Substitutions in a minibinder against bacterial cytidylate kinase

This site on bacterial cytidylate kinase asks a binder to match two kinds of chemistry. One stretch presents methionine, leucine and aromatic side chains on helices, while the adjoining one is rich in arginine, lysine and tyrosine. The starting design, a 78-residue minibinder, meets them with three helices and an acidic C-terminal tail.

Target sequence: MKYRVITITREFGSGGRTIGKALGEKLGYDVYDYEFVKKMTMESGLEEDYIKEHGEDANKKNLFSFMWTNAGGSVSDQLFIAQREAITNLANKGNCIIVGRCADYILKDREDVFHVFIHADMDFRAERIVNKYGERTDSPEKRIKDKDKRRKAYYRYYTNYKWGDATNYHMSLNSGKLGIDHCVDLIMKGMDDTL

Starting binder sequence: SIIDIYKKGLKKLIKYYLKQGMSEDARKILKDYAKEFKEVLAELYKKGDKKIKKKAKRATNILEALLRFLLDDDGNED

Computed backbone of the complex, before any changes:
Amino acid sequence: MKYRVITITREFGSGGRTIGKALGEKLGYDVYDYEFVKKMTMESGLEEDYIKEHGEDANKKNLFSFMWTNAGGSVSDQLFIAQREAITNLANKGNCIIVGRCADYILKDREDVFHVFIHADMDFRAERIVNKYGERTDSPEKRIKDKDKRRKAYYRYYTNYKWGDATNYHMSLNSGKLGIDHCVDLIMKGMDDTL
Amino acid sequence: SIIDIYKKGLKKLIKYYLKQGMSEDARKILKDYAKEFKEVLAELYKKGDKKIKKKAKRATNILEALLRFLLDDDGNED
């Protein structure tokens, strides 16, 4: 198969992570979400305590400590470089799905990566997050707008690209209109290079 | 120093935030701590000598970068 890696960028409540998990099951691919990527990046930067406890020199391997030194340029660049390395290492291993964290931008020049954007109408997303995560004091619409705003801000800051722009992706799918299972089938069909 | 105290607390709260699956409750705790740390840094910058102002400015930049990295793409959820 030409494509060894899938990136999924998604609107909050569109089911993008659910689609990623279903793809992982069908393809036998590992699924790495934002939580895994953040931990992988920050744990290498926070390993100082573990390494010090076990008598190893962690000075150059500790991102958190390095950021507080007078050694380098922009701290934001250091964090993004560490995340880029983590995501690139996952893609080099292959057979994985990476959800969020600018993976589409970081891997944009690779020929073995399939880029997907998942979106849905506000009504669909509002109902989905209430059913999946429950009611809260703020409305589901506000929760969606706030979370999408944070995702857009993160993306724009690091990439200077337009989050969700059709030109960034092989496919852009409306999960609310198509259904989760149909989106999975379409992505698998799109990745199929036996034609 | 007071910066070192807050730095150690920040490190612990980031570990806690990640351990708690980046929950909204843990996010709020981290945000509240960061707000307090920013206020302390602003006072140090305002009242400190040249050396202290430089340390406070650098600490503020690090704190803002960490918050952006950790909190702007807060996507534990679908």

All structures and binding effects here are computed rather than measured, and may be mistaken. Each mutant carries a substitution in the template, meaning the best binder so far.

1. F69H replaces a helix 3 phenylalanine that rests against target T41, M42, L79 and Q83, and whose backbone hydrogen-bonds to target R101. Compared with the template, F69H is predicted to preserve affinity. The histidine keeps target T41 and L79, loses the other partners, and lies against target K38, hydrogen-bonding to its backbone. Gains may offset losses, and the template is unchanged.

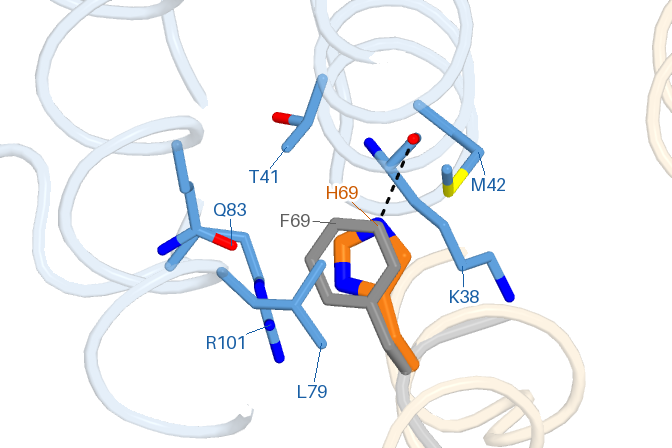
F69H with target K38, T41, M42, L79, Q83 and R101, showing the old side chain in gray, the new one in orange and target residues in blue. In every panel, a dashed line is a polar contact in that particular model; some don't hold up in repeat predictions, and the text doesn't count them.

2. D72E lengthens a tail aspartate that only grazes target R150. Predicted affinity for D72E is essentially unaltered. The glutamate makes the same marginal contact with the same charge, which probably explains the lack of effect. It is not carried forward.

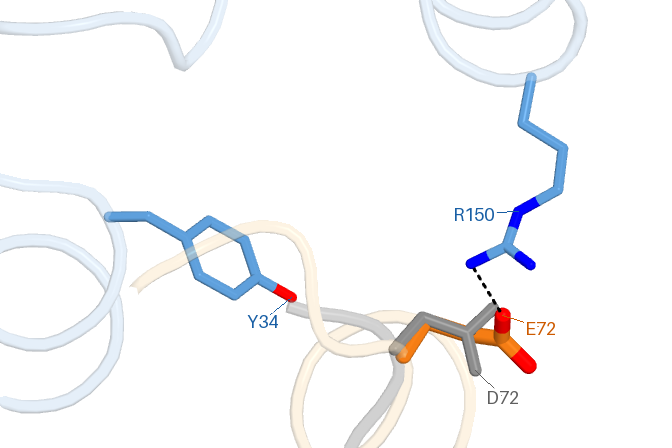
D72E with target Y34 and R150.

3. F69V puts a small branched side chain in place of the ring that contacts target T41, M42, L79 and Q83. Next to the template, the mutant is expected to bind about equally well. Of those partners valine retains only L79, and its backbone hydrogen-bonds to target K38 instead of R101. The aromatic ring appears dispensable, although F69 stays in the template.

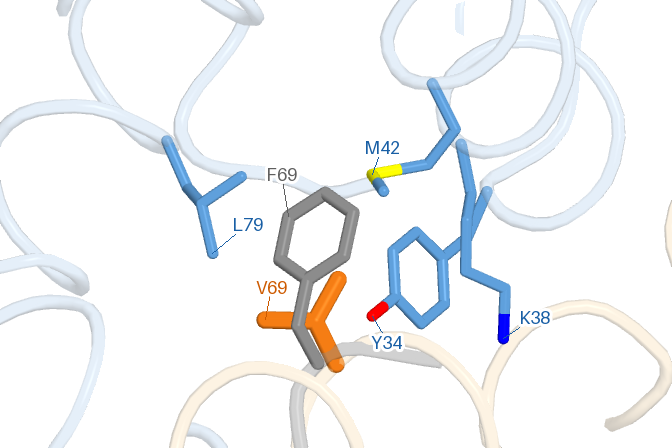
F69V with target Y34, K38, M42 and L79.

4. Y17Q exchanges a helix 1 tyrosine that just brushes target K38. The substitution is predicted to leave affinity near that of the template. The glutamine finds no lasting partner on the target, which suggests that the position is peripheral. The template keeps Y17.

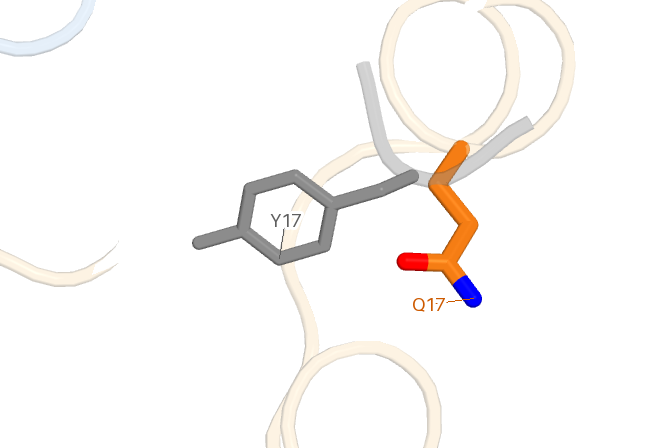
Y17Q, with no target residue near enough to be drawn.

5. L71E places a charge on helix 3, at a leucine in faint contact with target R150. Predicted affinity for L71E is compromised. The mutant cannot be placed reliably on the target, and so small an original contact does not explain the loss. The leucine may support the binder's own fold, and it is retained.

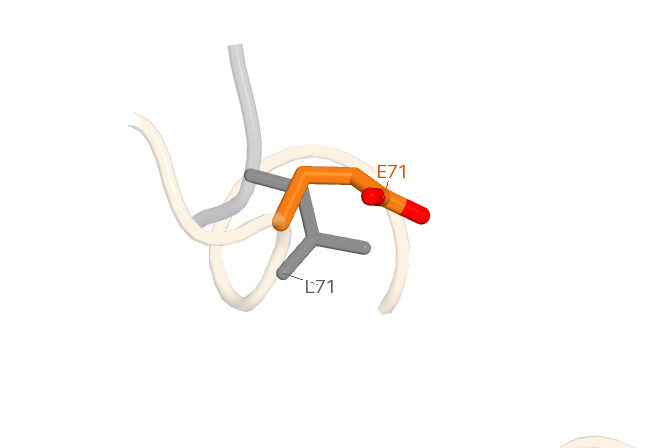
L71E, with no target residue near enough to be drawn.

6. D78M replaces the binder's terminal aspartate, which forms a salt bridge with target R128, hydrogen-bonds to target R17, T18 and Y133, and also touches target G15 and K132. Next to the template, the mutant is predicted to bind better. The methionine only skims target R17 and Y133, so its own contacts do not account for the gain. Elsewhere, binder D72 gains hydrogen bonds to target Y34 and K38, and binder L18 reaches target E43. Releasing the terminus may let the rest of the tail settle more favorably. D78M becomes the template.

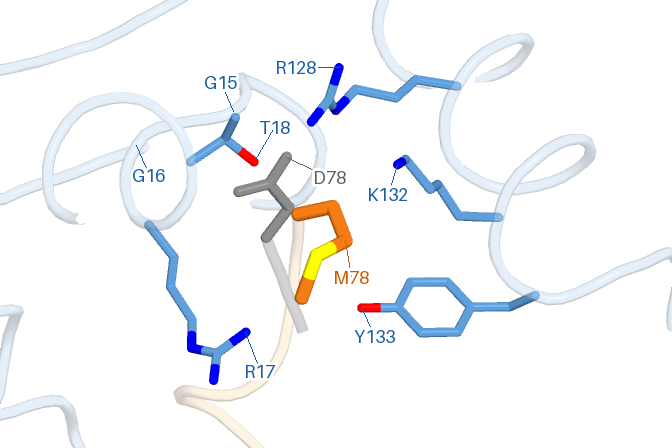
D78M with target G15, G16, R17, T18, R128, K132 and Y133.

7. D72V removes an aspartate that now lies against target Y34, hydrogen-bonds to it, and bonds through its backbone to target K38. Compared with the template, D72V is predicted to reduce affinity. Valine loses these contacts and merely grazes target R150, while binder D74 loses a salt bridge to target R151. Given the earlier tolerance of glutamate, the position seems to suit a carboxylate, which can accept hydrogen bonds and complement nearby positive charge. D72 stays.

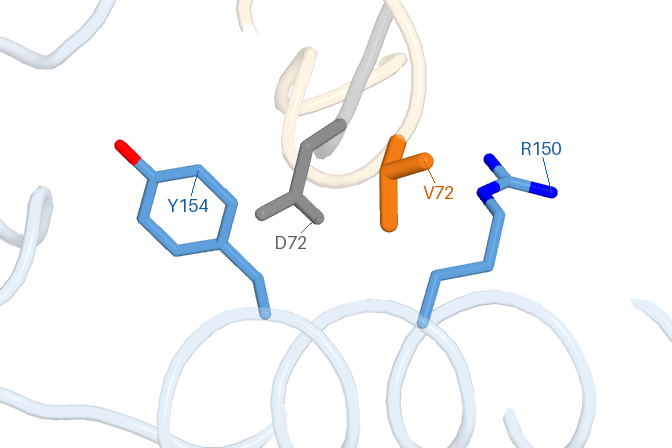
D72V with target R150 and Y154.

8. K7G deletes a helix 1 side chain that lies against target W68. Predicted affinity for K7G is severely compromised. Glycine scarcely reaches target F64 and W68, and binder L18 and M22 lose contact with target E43 and K39, respectively. The long lysine side chain probably helps cover the tryptophan, and glycine may also loosen the helix. The mutant is set aside.

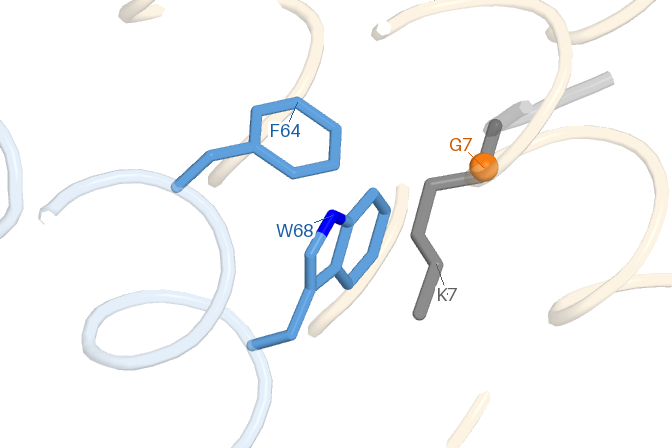
K7G with target F64 and W68.

9. L70D puts an acid in place of a helix 3 leucine that contacts target M42 and hydrogen-bonds through its backbone to target K38. Next to the template, the mutant is expected to bind far worse. No dependable bound structure emerges, so its contacts are unknown. A plausible cause is the cost of stripping water from a carboxylate beside the nonpolar methionine. L70 is retained.

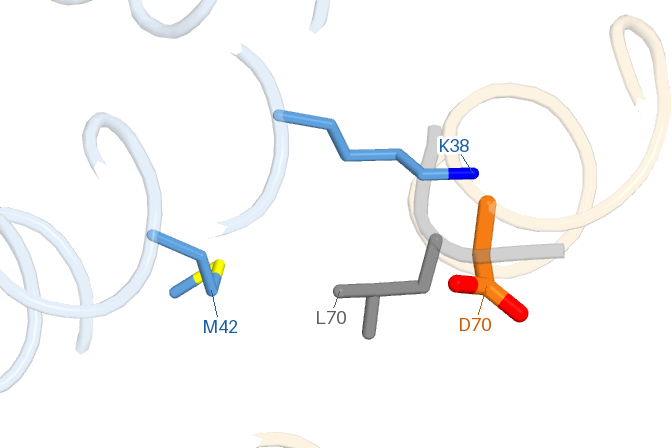
L70D, overlaid on the template's pose, with target K38 and M42.

10. K7F substitutes an aromatic ring for the lysine that rests on target W68. Relative to the template, K7F is predicted to lower affinity. The ring still touches target W68, and binder R58 gains contacts nearby, but binder L10 loses target F64 and binder F37 loses target W68. Taken with K7G, this suggests a need for a long, flexible side chain that covers the tryptophan without displacing its neighbors. K7 remains.

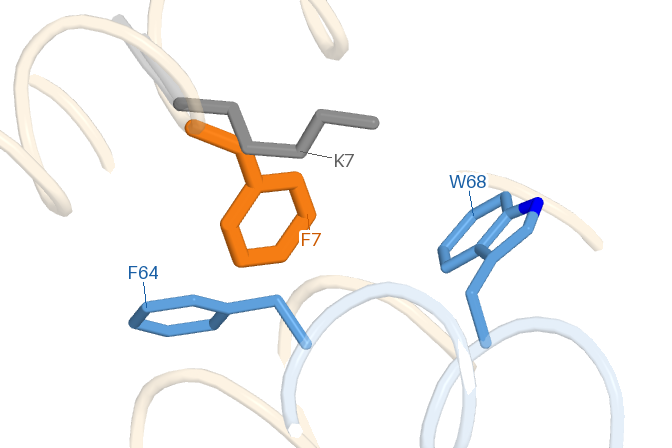
K7F with target F64 and W68.

11. I62T introduces a hydroxyl at a helix 3 isoleucine nestled among target M67, W68 and V75. Predicted affinity for I62T is improved. Threonine keeps all these partners and adds a hydrogen bond to the backbone of target M67, while binder L66 gains contact with target W68. The similar branched shape probably preserves the fit while satisfying a polar backbone group. The template becomes I62T+D78M.

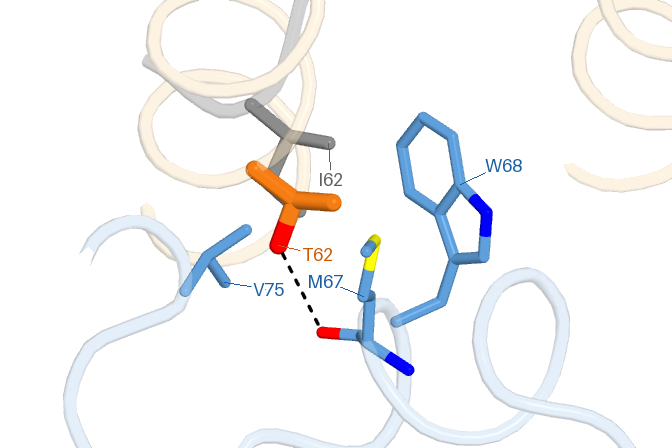
I62T with target M67, W68 and V75.

12. T62Y enlarges the threonine that touches target M67, W68 and V75 and bonds to the M67 backbone. Next to the template, the mutant is predicted to bind much worse. Tyrosine contacts the same residues, but its hydrogen bonds go to target W68 and the backbone of target F64. The contacts alone do not explain so large a loss; the ring may be too bulky for a space that accommodates isoleucine or threonine. T62 is kept.

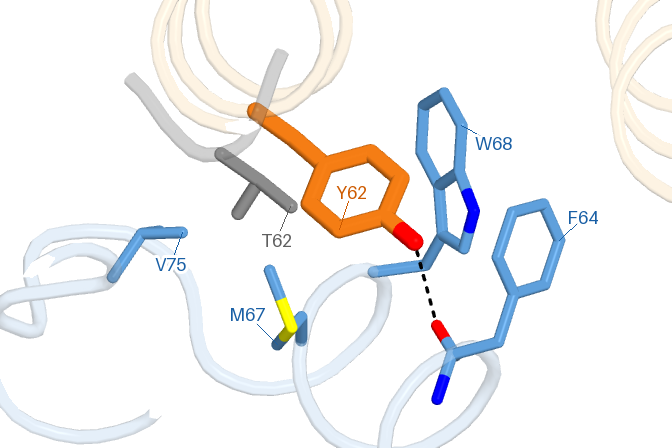
T62Y with target F64, M67, W68 and V75.

13. F69E brings a negative charge to the position where phenylalanine now contacts target K38, T41 and L79. Compared with the template, F69E is predicted to reduce affinity sharply. Of these partners glutamate keeps only L79, although it forms a salt bridge with target R101, and binder L66 loses target M42. Since histidine and valine are tolerated in the starting design, partial burial of the charge is a likelier cause than loss of the ring. The template is unchanged.

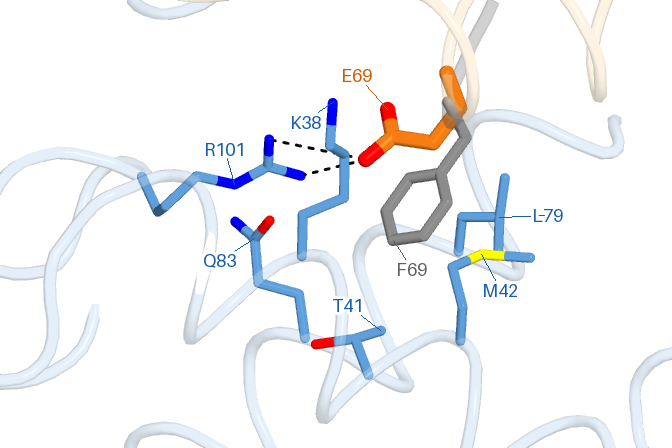
F69E with target K38, T41, M42, L79, Q83 and R101.

14. D74L replaces a tail aspartate that touches target K147 and hydrogen-bonds through its backbone to target R151. Computed affinity for D74L is improved. Leucine keeps the backbone bond and settles against target Y34, R150, R151 and Y154, while binder D72 gains a salt bridge to target K38. Tyrosine rings and the hydrocarbon stems of arginines apparently offer a nonpolar seat within this basic region. The template becomes I62T+D74L+D78M.

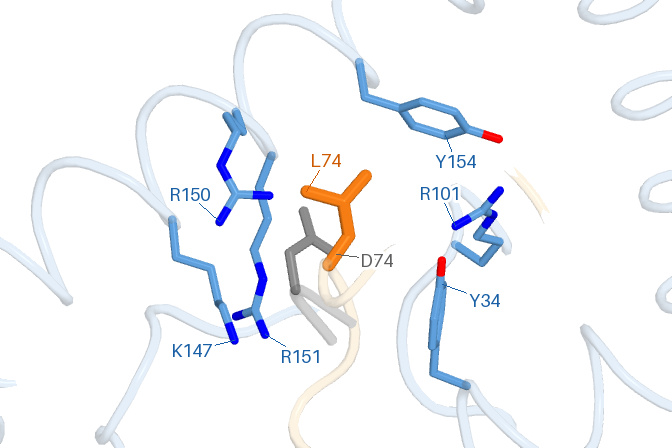
D74L with target Y34, R101, K147, R150, R151 and Y154.

15. R58E reverses the charge of a helix 3 residue that leans on target N70. Next to the template, the mutant is expected to bind about as well. Glutamate maintains that contact and adds a hydrogen bond to the same asparagine. If the bond is exposed, it may simply replace one to water. The substitution is not adopted.

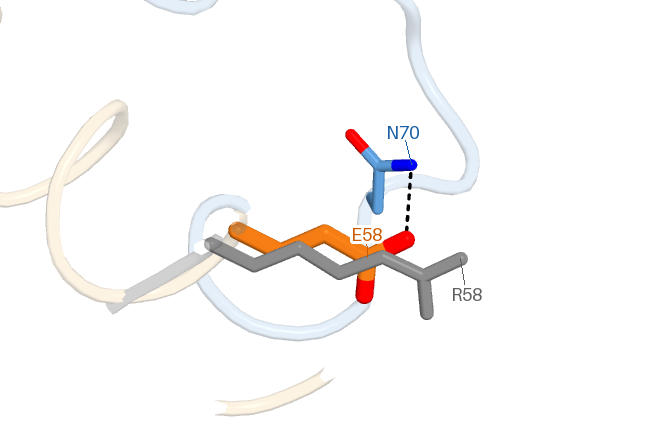
R58E with target N70.

16. L18D places a short acid at a helix 1 leucine that lies across target K39 and M42. Relative to the template, L18D is predicted to weaken binding greatly. Aspartate still touches target K39 and bonds to it through the binder backbone, but loses target M42. Binder M22 also parts from target E35 and K38, and binder R27 comes close to the like charge of target K38. Lost nonpolar cover for the methionine is a likely cause, and L18 stays.

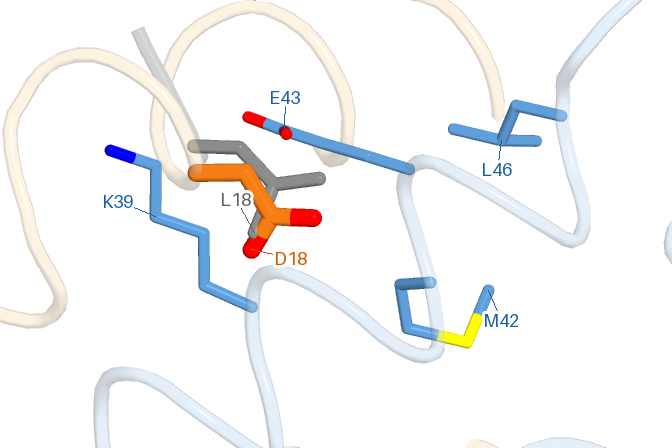
L18D with target K39, M42, E43 and L46.

The best design overall is I62T+D74L+D78M. It is predicted to bind far better than the starting design, and its interface is modelled with confidence.

Final binder sequence: SIIDIYKKGLKKLIKYYLKQGMSEDARKILKDYAKEFKEVLAELYKKGDKKIKKKAKRATNTLEALLRFLLDDLGNEM

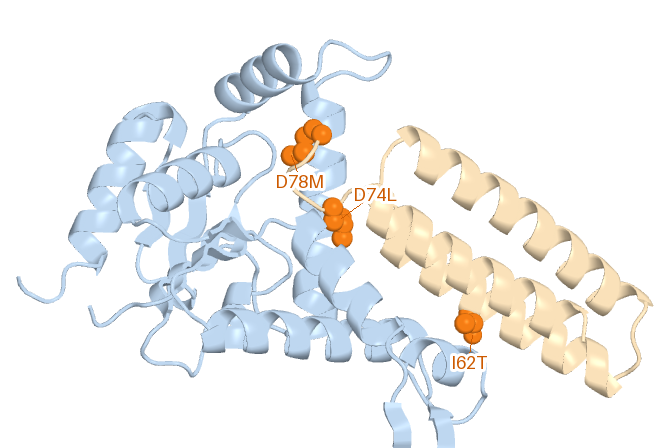
The final complex, with the target in pale blue, the binder in pale orange and the side chains of I62T+D74L+D78M as orange spheres.

The predictions favor a binder that covers the target's nonpolar helical surface closely. In the model, binder K7, L10, F37, A59, L63 and L66 gather around target W68, and binder L18, L66, F69 and L70 around target M42. At binder position 7, the long, flexible lysine is preferred to glycine or phenylalanine. Position 62 favors a compact threonine that can hydrogen-bond to the target backbone, and positions 18 and 70 favor leucine over aspartate. Position 69 accepts uncharged side chains of several sizes, while the peripheral positions 17 and 58 tolerate the substitutions tried.

In the target's basic region, the predictions favor a tail that mixes acidic and nonpolar residues: a carboxylate at binder position 72, leucine at 74 against the target's tyrosines and arginines, and methionine over aspartate at 78. They disfavor acids at binder positions 18, 69, 70 and 71, a bulky ring at 62 and valine at 72. A nearby lysine or arginine on the target is not by itself a reason to add negative charge, particularly at the expense of nonpolar packing.